Sequence changes in a minibinder against the molybdopterin synthase catalytic subunit

The starting design is a 69-residue minibinder, containing β-strands and a helix, that adopts no confident pose on its target, the molybdopterin synthase catalytic subunit from Roseimaritima. All structures and binding outcomes described here come from computation, not measurement.

Target sequence: MPTPDAPQPPVPTPQISVRLVDQPISLDELWGQIADEDCGAQLVFVGRTRRHTQSDETVAVTTELSYEAFRPMAVKELEKLLAEAAEKWPLRHLLGVHRLGDVPVGQASVAIALASPHRDACMQAMPWIMDQLKTRVPVWKQERFEDGSSEWIHP

Starting binder sequence: DKEVLFKAKSELGFPLEIFRLGENTYLAAIYSEKEDFYLYALFNEDEVDFEEIIEVFEELAKAYEEEER

This is the structural model for those sequences.
């Protein structure tokens, strides 16, 4: 029987981090946090507020989205789903950041950053993570328009 | 600083661009107007090729457009 206890490098433990922020999301910080010489692949998904360009009944133009959350539950659910992804795929780093409050058009509201030794894990996990995020994490949004009106947006 | 190595539209019509950011470092970006998101992939390895990146990004775009519960 071979000697399995000979000095061997430890199996890397995935690093999982979740933040809810009230300030602009810093993509430079996310990329820095998932930098790893043992990972040849990094994938970042960015969801952005974009301008609503048309309405038949109003001349309303989207200026921002306002995001609200039950913060402790949102953090807990996002941490849980990232941990589940780390059990399914050999991901090394998993970061989730959601900006709350008023997010102007063109700014990021959510970012998910993944790193893995090879690209397959990141590429397979990201669609699953985004699907689960949309249904499990209790963050909702209110669309605001130039005329001062607003409307809640359901997923 | 940035060099555009590749421009295409996916089979679904989404713009896809690949940039060289440094030695062995590439950034691929795709935008989905329908789903209102941007997807960025950073690769730091010499085994990446453009056709593989395009195929993966098209699969991701299809998944986001075809997603139903």
């Amino acid at each position: 029987m071979p000697t399995p206890d000979a000095p061997q490098p430890p199996v890397p433990t995935p690093q999982i981090s979740v933040r809810l922020v009230d300030q602009p999301i810093s993509l430079d910080e996310l990329w820095g946090q998932i930098a790893d010489e043992d990972c040849g692949a990094q994938l970042v998904f960015v969801g952005r507020t974009r301008r609503h360009t048309q309405s038949d009944e109003t001349v309303a133009v989207t200026t921002e989205l306002s995001y609200e959350a039950f913060r402790p539950m949102a953090v807990k659910e996002l941490e849980k789903l990232l941990a589940e992804a780390a059990e399914k795929w050999p991901l090394r780093h998993l970061l989730g950041v959601h900006r709350l409050g008023d997010v102007p058009v063109g700014q990021a509201s959510v970012a998910i950053a993944l790193a893995s030794p090879h690209r397959d894990a990141c590429m397979q996990a990201m669609p699953w993570i985004m699907d689960q995020l949309k249904t499990r994490v209790p963050v909702w949004k209110q669309e605001r328009f130039e005329d001062g009106s607003s409307e809640w947006i359901h997923p | 600083d940035k060099e555009v190595l590749f421009k295409a539209k996916s089979e679904l019509g989404f713009p896809l661009e690949i940039f060289r950011l440094g030695e062995n470092t590439y950034l691929a970006a795709i935008y989905s107007e329908k789903e209102d998101f941007y997807l960025y992939a950073l690769f730091n390895e010499d085994e990446v090729d453009f056709e593989e990146i395009i195929e993966v990004f098209e699969e991701l775009a299809k998944a986001y457009e075809e997603e139903e519960r």

Each design is compared with the parent, meaning the best design up to that point. Changes are always made in the binder.

1. Glu33→Leu/Glu67→His is predicted to be tolerated. Removing acidic side chains from a loop and the helix leaves the binder without a reliable placement, and the starting design remains the parent.

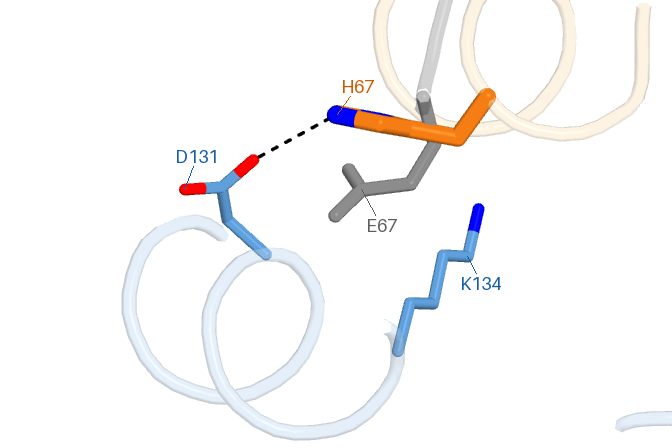
Glu67→His near target Asp131 and Lys134, with the superimposed old side chain in gray, the new one in orange and target residues in blue. Here and below, any dashes link polar atoms that lie close in one sampled model; the discussion ignores those that don't recur across predictions.

2. With Leu39→Asp, predicted binding is reduced. Neither version docks convincingly, so contacts offer no explanation, although aspartate is generally a poor β-strand residue.

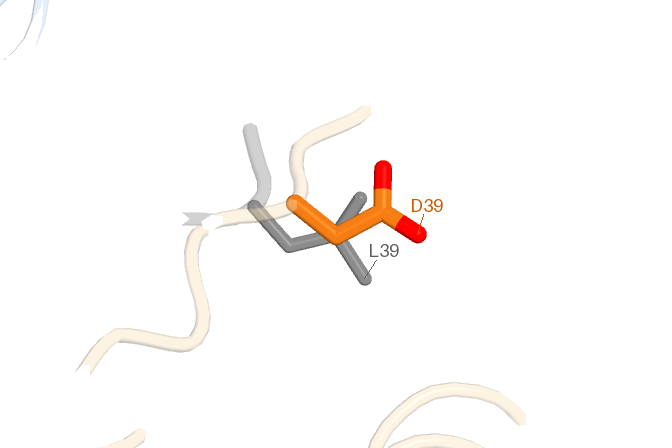
Leu39→Asp in superposition, with no target residue close enough to be drawn.

3. Tyr40→Ser/Val48→Arg underperforms in silico. The strand loses an aromatic ring and a loop gains a charge, but with the pose still uncertain, neither can be blamed individually.

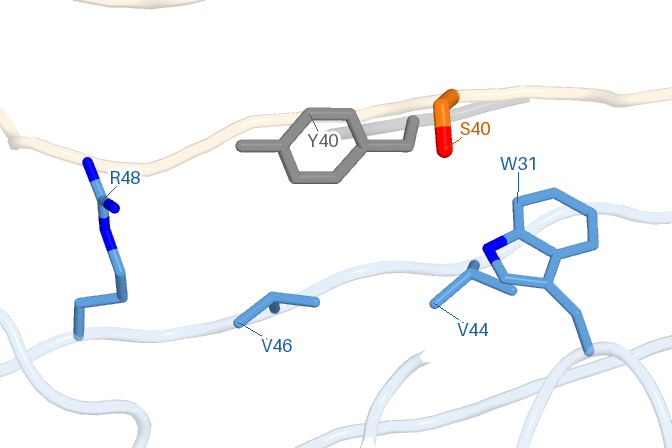
Tyr40→Ser with target Trp31, Val44, Val46 and Arg48.

4. Ala41→Gln/Phe57→Ile is inferior by the score. A small strand residue becomes larger and polar, and the helix loses a ring. There are no dependable contacts to account for the decline.

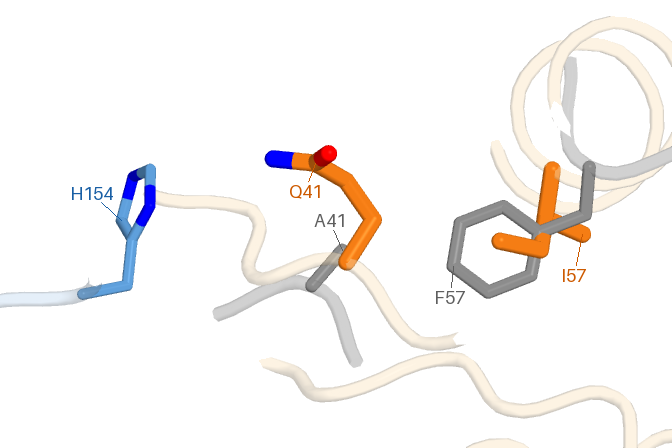
Ala41→Gln/Phe57→Ile in superposition, with target His154.

5. Leu42→Ile/Phe43→Tyr is predicted to be damaging. Both strand changes are chemically conservative, and the unresolved docking leaves the cause open.

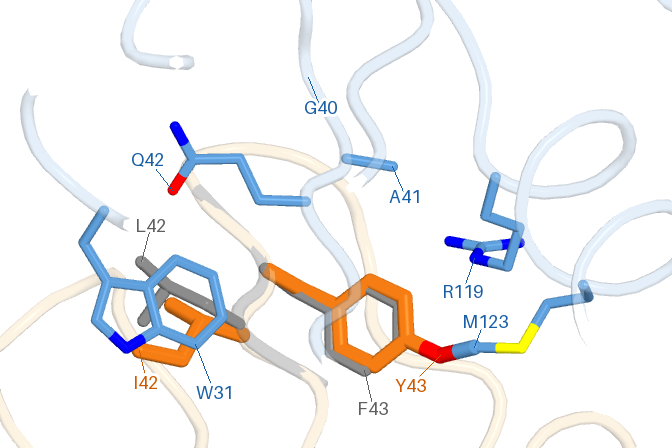
Leu42→Ile/Phe43→Tyr with target Trp31, Gly40, Ala41, Gln42, Arg119 and Met123.

6. Predicted binding is essentially unchanged by Glu33→Val/Glu67→Asp. A branched loop residue and a shorter helical acid bring no definite pose, and the starting design is retained.

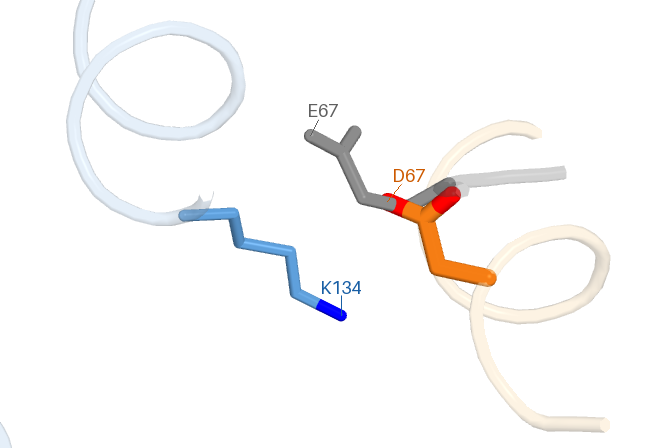
Glu67→Asp in superposition, with target Lys134.

7. Leu42→Arg/Val56→Asp outperforms the parent in silico. The binder now has a confident pose. On its strand, Arg42 lies against target Trp31 and forms a backbone hydrogen bond with target Gln42. On its helix, Asp56 makes a salt bridge with target Arg119 and touches Met123, despite the like charge of nearby Asp120. Arginine stacks well on aromatic rings, and the acid supplies a charge pairing that valine cannot. Either or both may settle the pose, and this design becomes the parent.

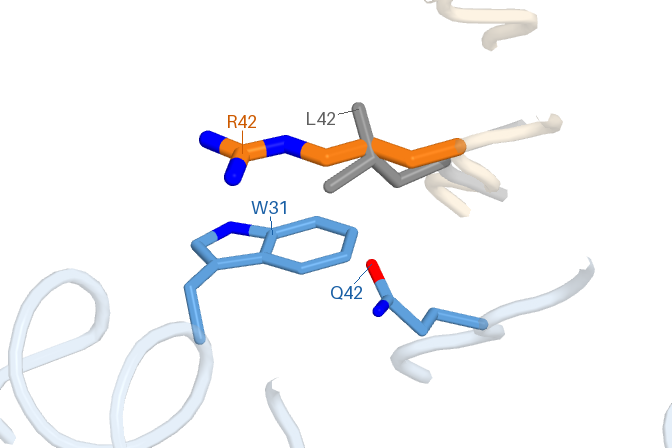
Leu42→Arg with target Trp31 and Gln42.

8. Leu60→Ala is predicted to be tolerated. From the binder's helix, leucine packs against target Met123, Met126 and Pro127, whereas alanine only grazes Pro127. Contact with target Leu43 meanwhile passes from binder Ala41 to Leu39. The lost packing costs surprisingly little, but nothing is gained overall, so Leu60 stays.

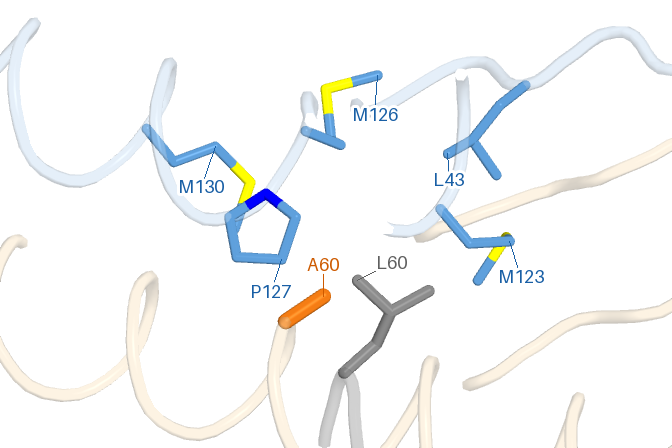
Leu60→Ala with target Leu43, Met123, Met126, Pro127 and Met130.

9. Asn44→Leu/Glu67→Leu sharply reduces predicted binding. The confident pose disappears. In the parent, Asn44 packs against target Gly40 and pairs with its backbone, while Glu67 hydrogen-bonds to the backbone of target Asp131, close to that residue's negative charge. Leucine could still make the backbone bond at position 44, so the collapse has no simple explanation, and the two changes cannot be separated here.

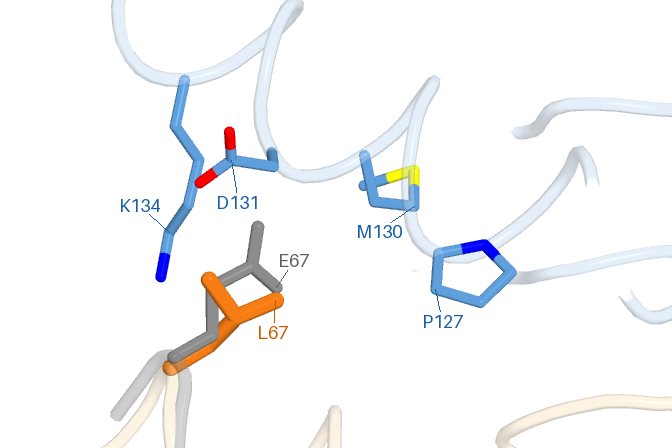
Glu67→Leu in superposition, with target Pro127, Met130, Asp131 and Lys134.

10. Arg42→Trp/Phe43→His is far inferior by the score. The parent sets Arg42 against target Trp31 and Phe43 against target Ala41 and Arg119; the variant has no reliable placement. A rigid indole may fit poorly beside Trp31, or the more polar histidine may be an inadequate substitute for the phenyl ring.

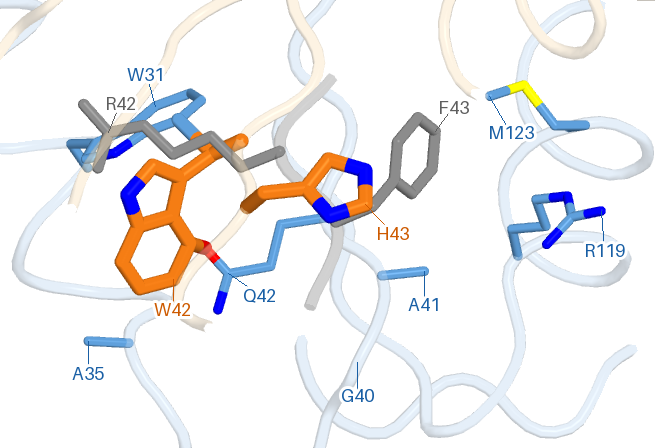
Arg42→Trp/Phe43→His with target Trp31, Ala41, Gln42, Arg119 and Met123.

11. Phe37→Tyr leaves predicted binding about the same. Either ring at this strand position rests on target Phe45, suggesting that the hydroxyl is accommodated without contributing. The parent keeps Phe37.

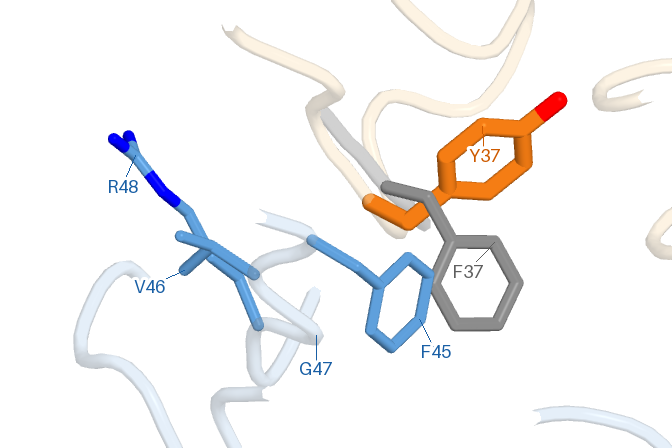
Phe37→Tyr with target Phe45, Val46, Gly47 and Arg48.

12. Ala41→Lys is predicted to be severely damaging. Binder Ala41 sits against target Leu43, and lysine alone is enough to abolish the confident pose. A long, charged side chain probably cannot be housed in this tight, largely nonpolar space.

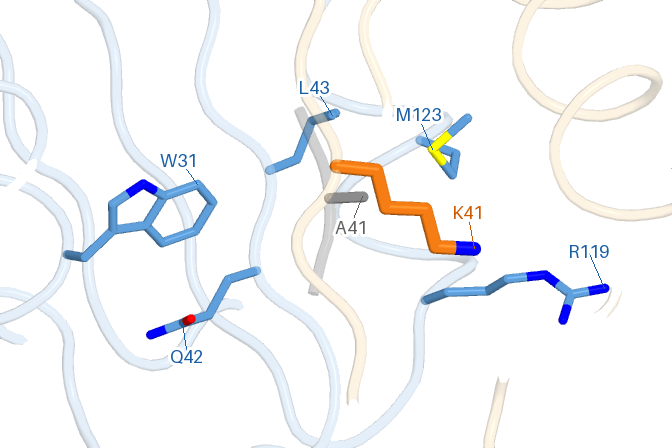
Ala41→Lys with target Trp31, Gln42, Leu43, Arg119 and Met123.

13. Asn44→Leu/Glu68→Phe underperforms by a wide margin in silico. Docking again becomes uncertain, taking with it the pairing of Asn44 with target Gly40 and the salt bridge from Glu68 to target Lys134. The change shared with design 9 makes Leu44 the likelier culprit, although it is never tested alone.

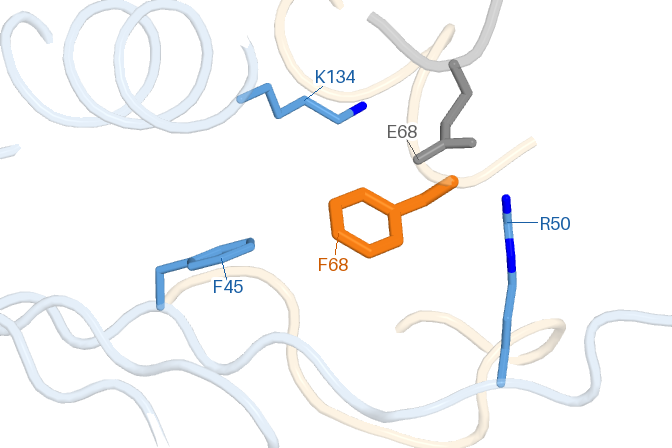
Glu68→Phe in superposition, with target Phe45, Arg50 and Lys134.

14. Predicted binding is improved by Glu35→Gly/Glu67→Met. In the loop, Glu35 has no persistent target contact, and glycine merely brushes target Arg48. Near the helix end, Met67 gives up glutamate's contacts with target Asp131, packs against Met130 and Lys134, and hydrogen-bonds to Lys134 through its backbone. Binder Leu60 loses touch with target Met123. Exchanging charge repulsion for nonpolar packing plausibly explains the gain, though the glycine may contribute. Both changes pass into the new parent.

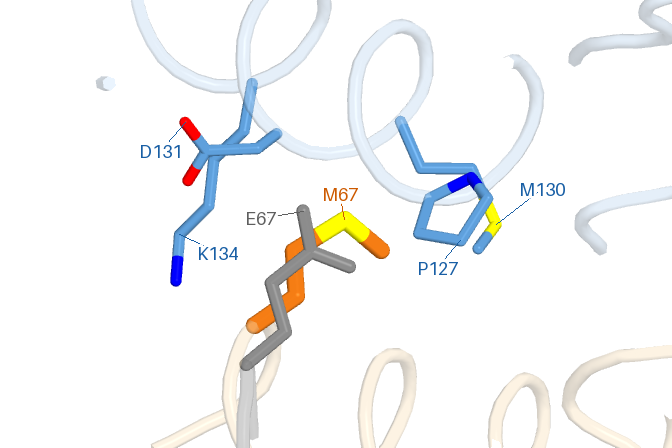
Glu67→Met with target Pro127, Met130, Asp131 and Lys134.

15. Glu47→Asp is predicted to be strongly advantageous. Yet the shorter loop residue has no lasting target contact, whereas glutamate touches target Gly40 and hydrogen-bonds with His118 and Arg119. Elsewhere, binder Glu45 gains a salt bridge to target Arg119, and binder Leu39 reaches target Met130. Against this, binder Glu52 approaches the like-charged target Asp120, and binder Phe43, Asn44 and Met67 lose packing on target Met123, Gly40 and Lys134, respectively. The benefit seems indirect, perhaps because releasing the loop lets the binder seat better. This design becomes the parent.

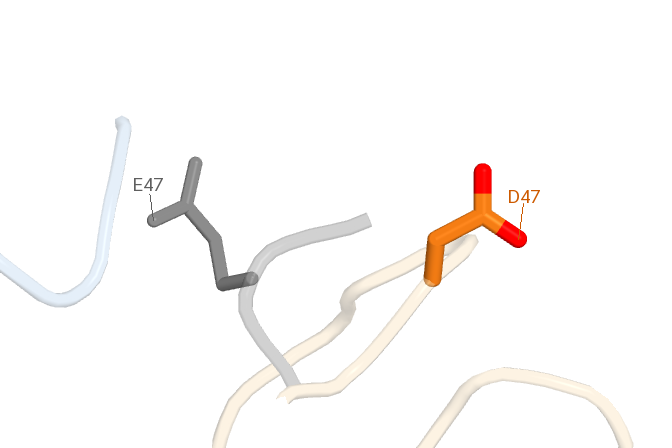
Glu47→Asp in superposition, with no target residue near enough to be drawn.

16. Tyr38→Glu/Ala41→Phe is markedly inferior by the score. Glu38 preserves tyrosine's backbone bond to target Val46 and its packing on Arg48, and adds a salt bridge to that arginine. Where alanine only lightly meets target Gln42, Leu43 and Met123, Phe41 presses on these and on target Ala41 and Arg119. Binder Phe37, Tyr40 and Tyr64 gain contacts too, but binder Leu39 leaves target Met130, and binder Phe43 leaves target Ala41 and Arg119. The new ring may be displacing its neighbours.

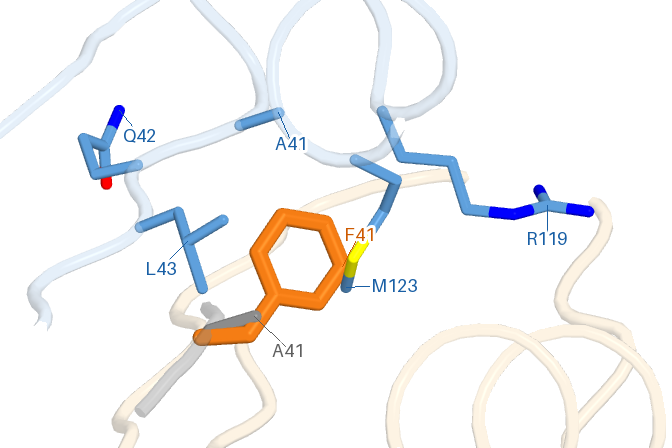
Ala41→Phe with target Ala41, Gln42, Leu43, Arg119 and Met123.

17. With Tyr38→Glu/Glu68→Asn, predicted binding is greatly reduced. Glu38 again bridges to target Arg48, but Asn68 forfeits the salt bridge that Glu68 now makes with target Lys141 and scarcely reaches Lys134. Binder Lys34 comes near the like-charged target Arg50, and binder Tyr64 replaces Leu39 on target Met130. Losing the ring at position 38, the acid at position 68, or both could be responsible; the new salt bridge does not compensate.

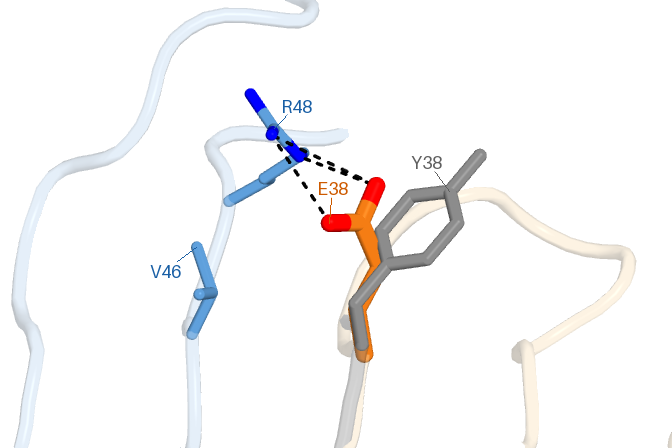
Tyr38→Glu with target Val46 and Arg48.

18. Ala41→Phe alone underperforms heavily in silico. The ring makes the same extensive contacts as in design 16, and binder Leu39 and Phe43 lose the same partners, despite gains by binder Leu60, Tyr64 and Met67. This change is therefore sufficient for a large loss. Together with the lysine result, it suggests that position 41 has little room, whatever the polarity of the side chain.

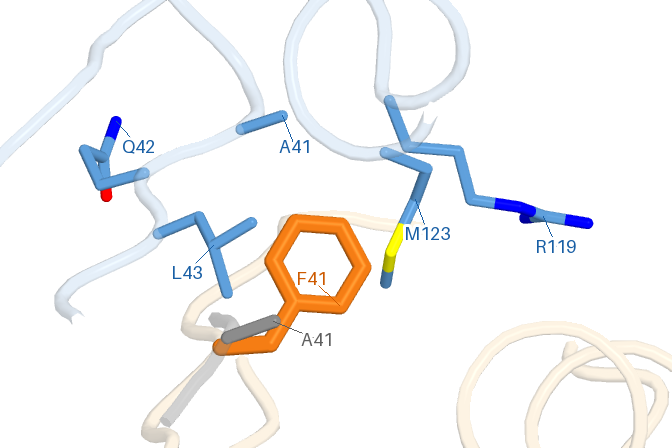
Ala41→Phe with target Ala41, Gln42, Leu43, Arg119 and Met123.

The best design overall is design 15, which carries Glu35→Gly/Leu42→Arg/Glu47→Asp/Val56→Asp/Glu67→Met. It has a confident modelled interface and far outperforms the starting design in silico.

Final binder sequence: DKEVLFKAKSELGFPLEIFRLGENTYLAAIYSEKGDFYLYARFNEDDVDFEEIIEDFEELAKAYEEMER

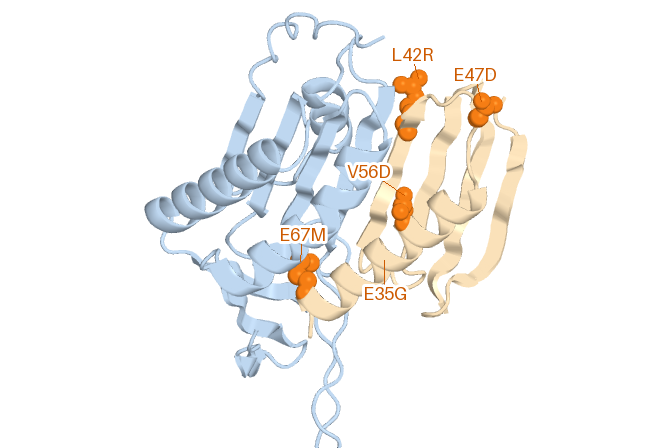
The final complex, with the target in pale blue, the binder in pale orange and the side chains that differ from the start as orange spheres.

For this target, the predictions favor a binder that pairs a strand with the target's strand and lays a helix against the target's helix. Binder Asp36, Tyr38, Tyr40, Arg42 and Asn44 form backbone hydrogen bonds with target Arg48, Val46, Val44, Gln42 and Gly40, respectively. Along this strand, the preferred design has aromatic rings at positions 38, 40 and 43, with Tyr40 and Arg42 covering target Trp31, a leucine at 39 against target Phe45 and Met130, and a small residue at 41.

On the helix, the models favor nonpolar side chains in the middle of the interface and acids at its margins. Binder Phe57, Leu60, Ala63, Tyr64 and Met67 cover a patch formed by target Leu43, Phe45, Met123, Met126, Pro127, Met130 and Leu133, although position 60 tolerates alanine in an earlier parent. Binder Glu52 and Asp56, joined by loop residue Glu45, pair with target Arg119, while binder Glu68 pairs with target Lys141. At loop position 47, aspartate is strongly preferred to glutamate, despite making no steady contact.

The clearest thing to avoid is a large side chain at position 41. Leucine at 44, glutamate at 38 and the tryptophan–histidine pair at 42 and 43 are also disfavored, though only as parts of combined changes. An added contact or salt bridge is no guarantee of better predicted binding, particularly when neighbouring residues lose their own packing.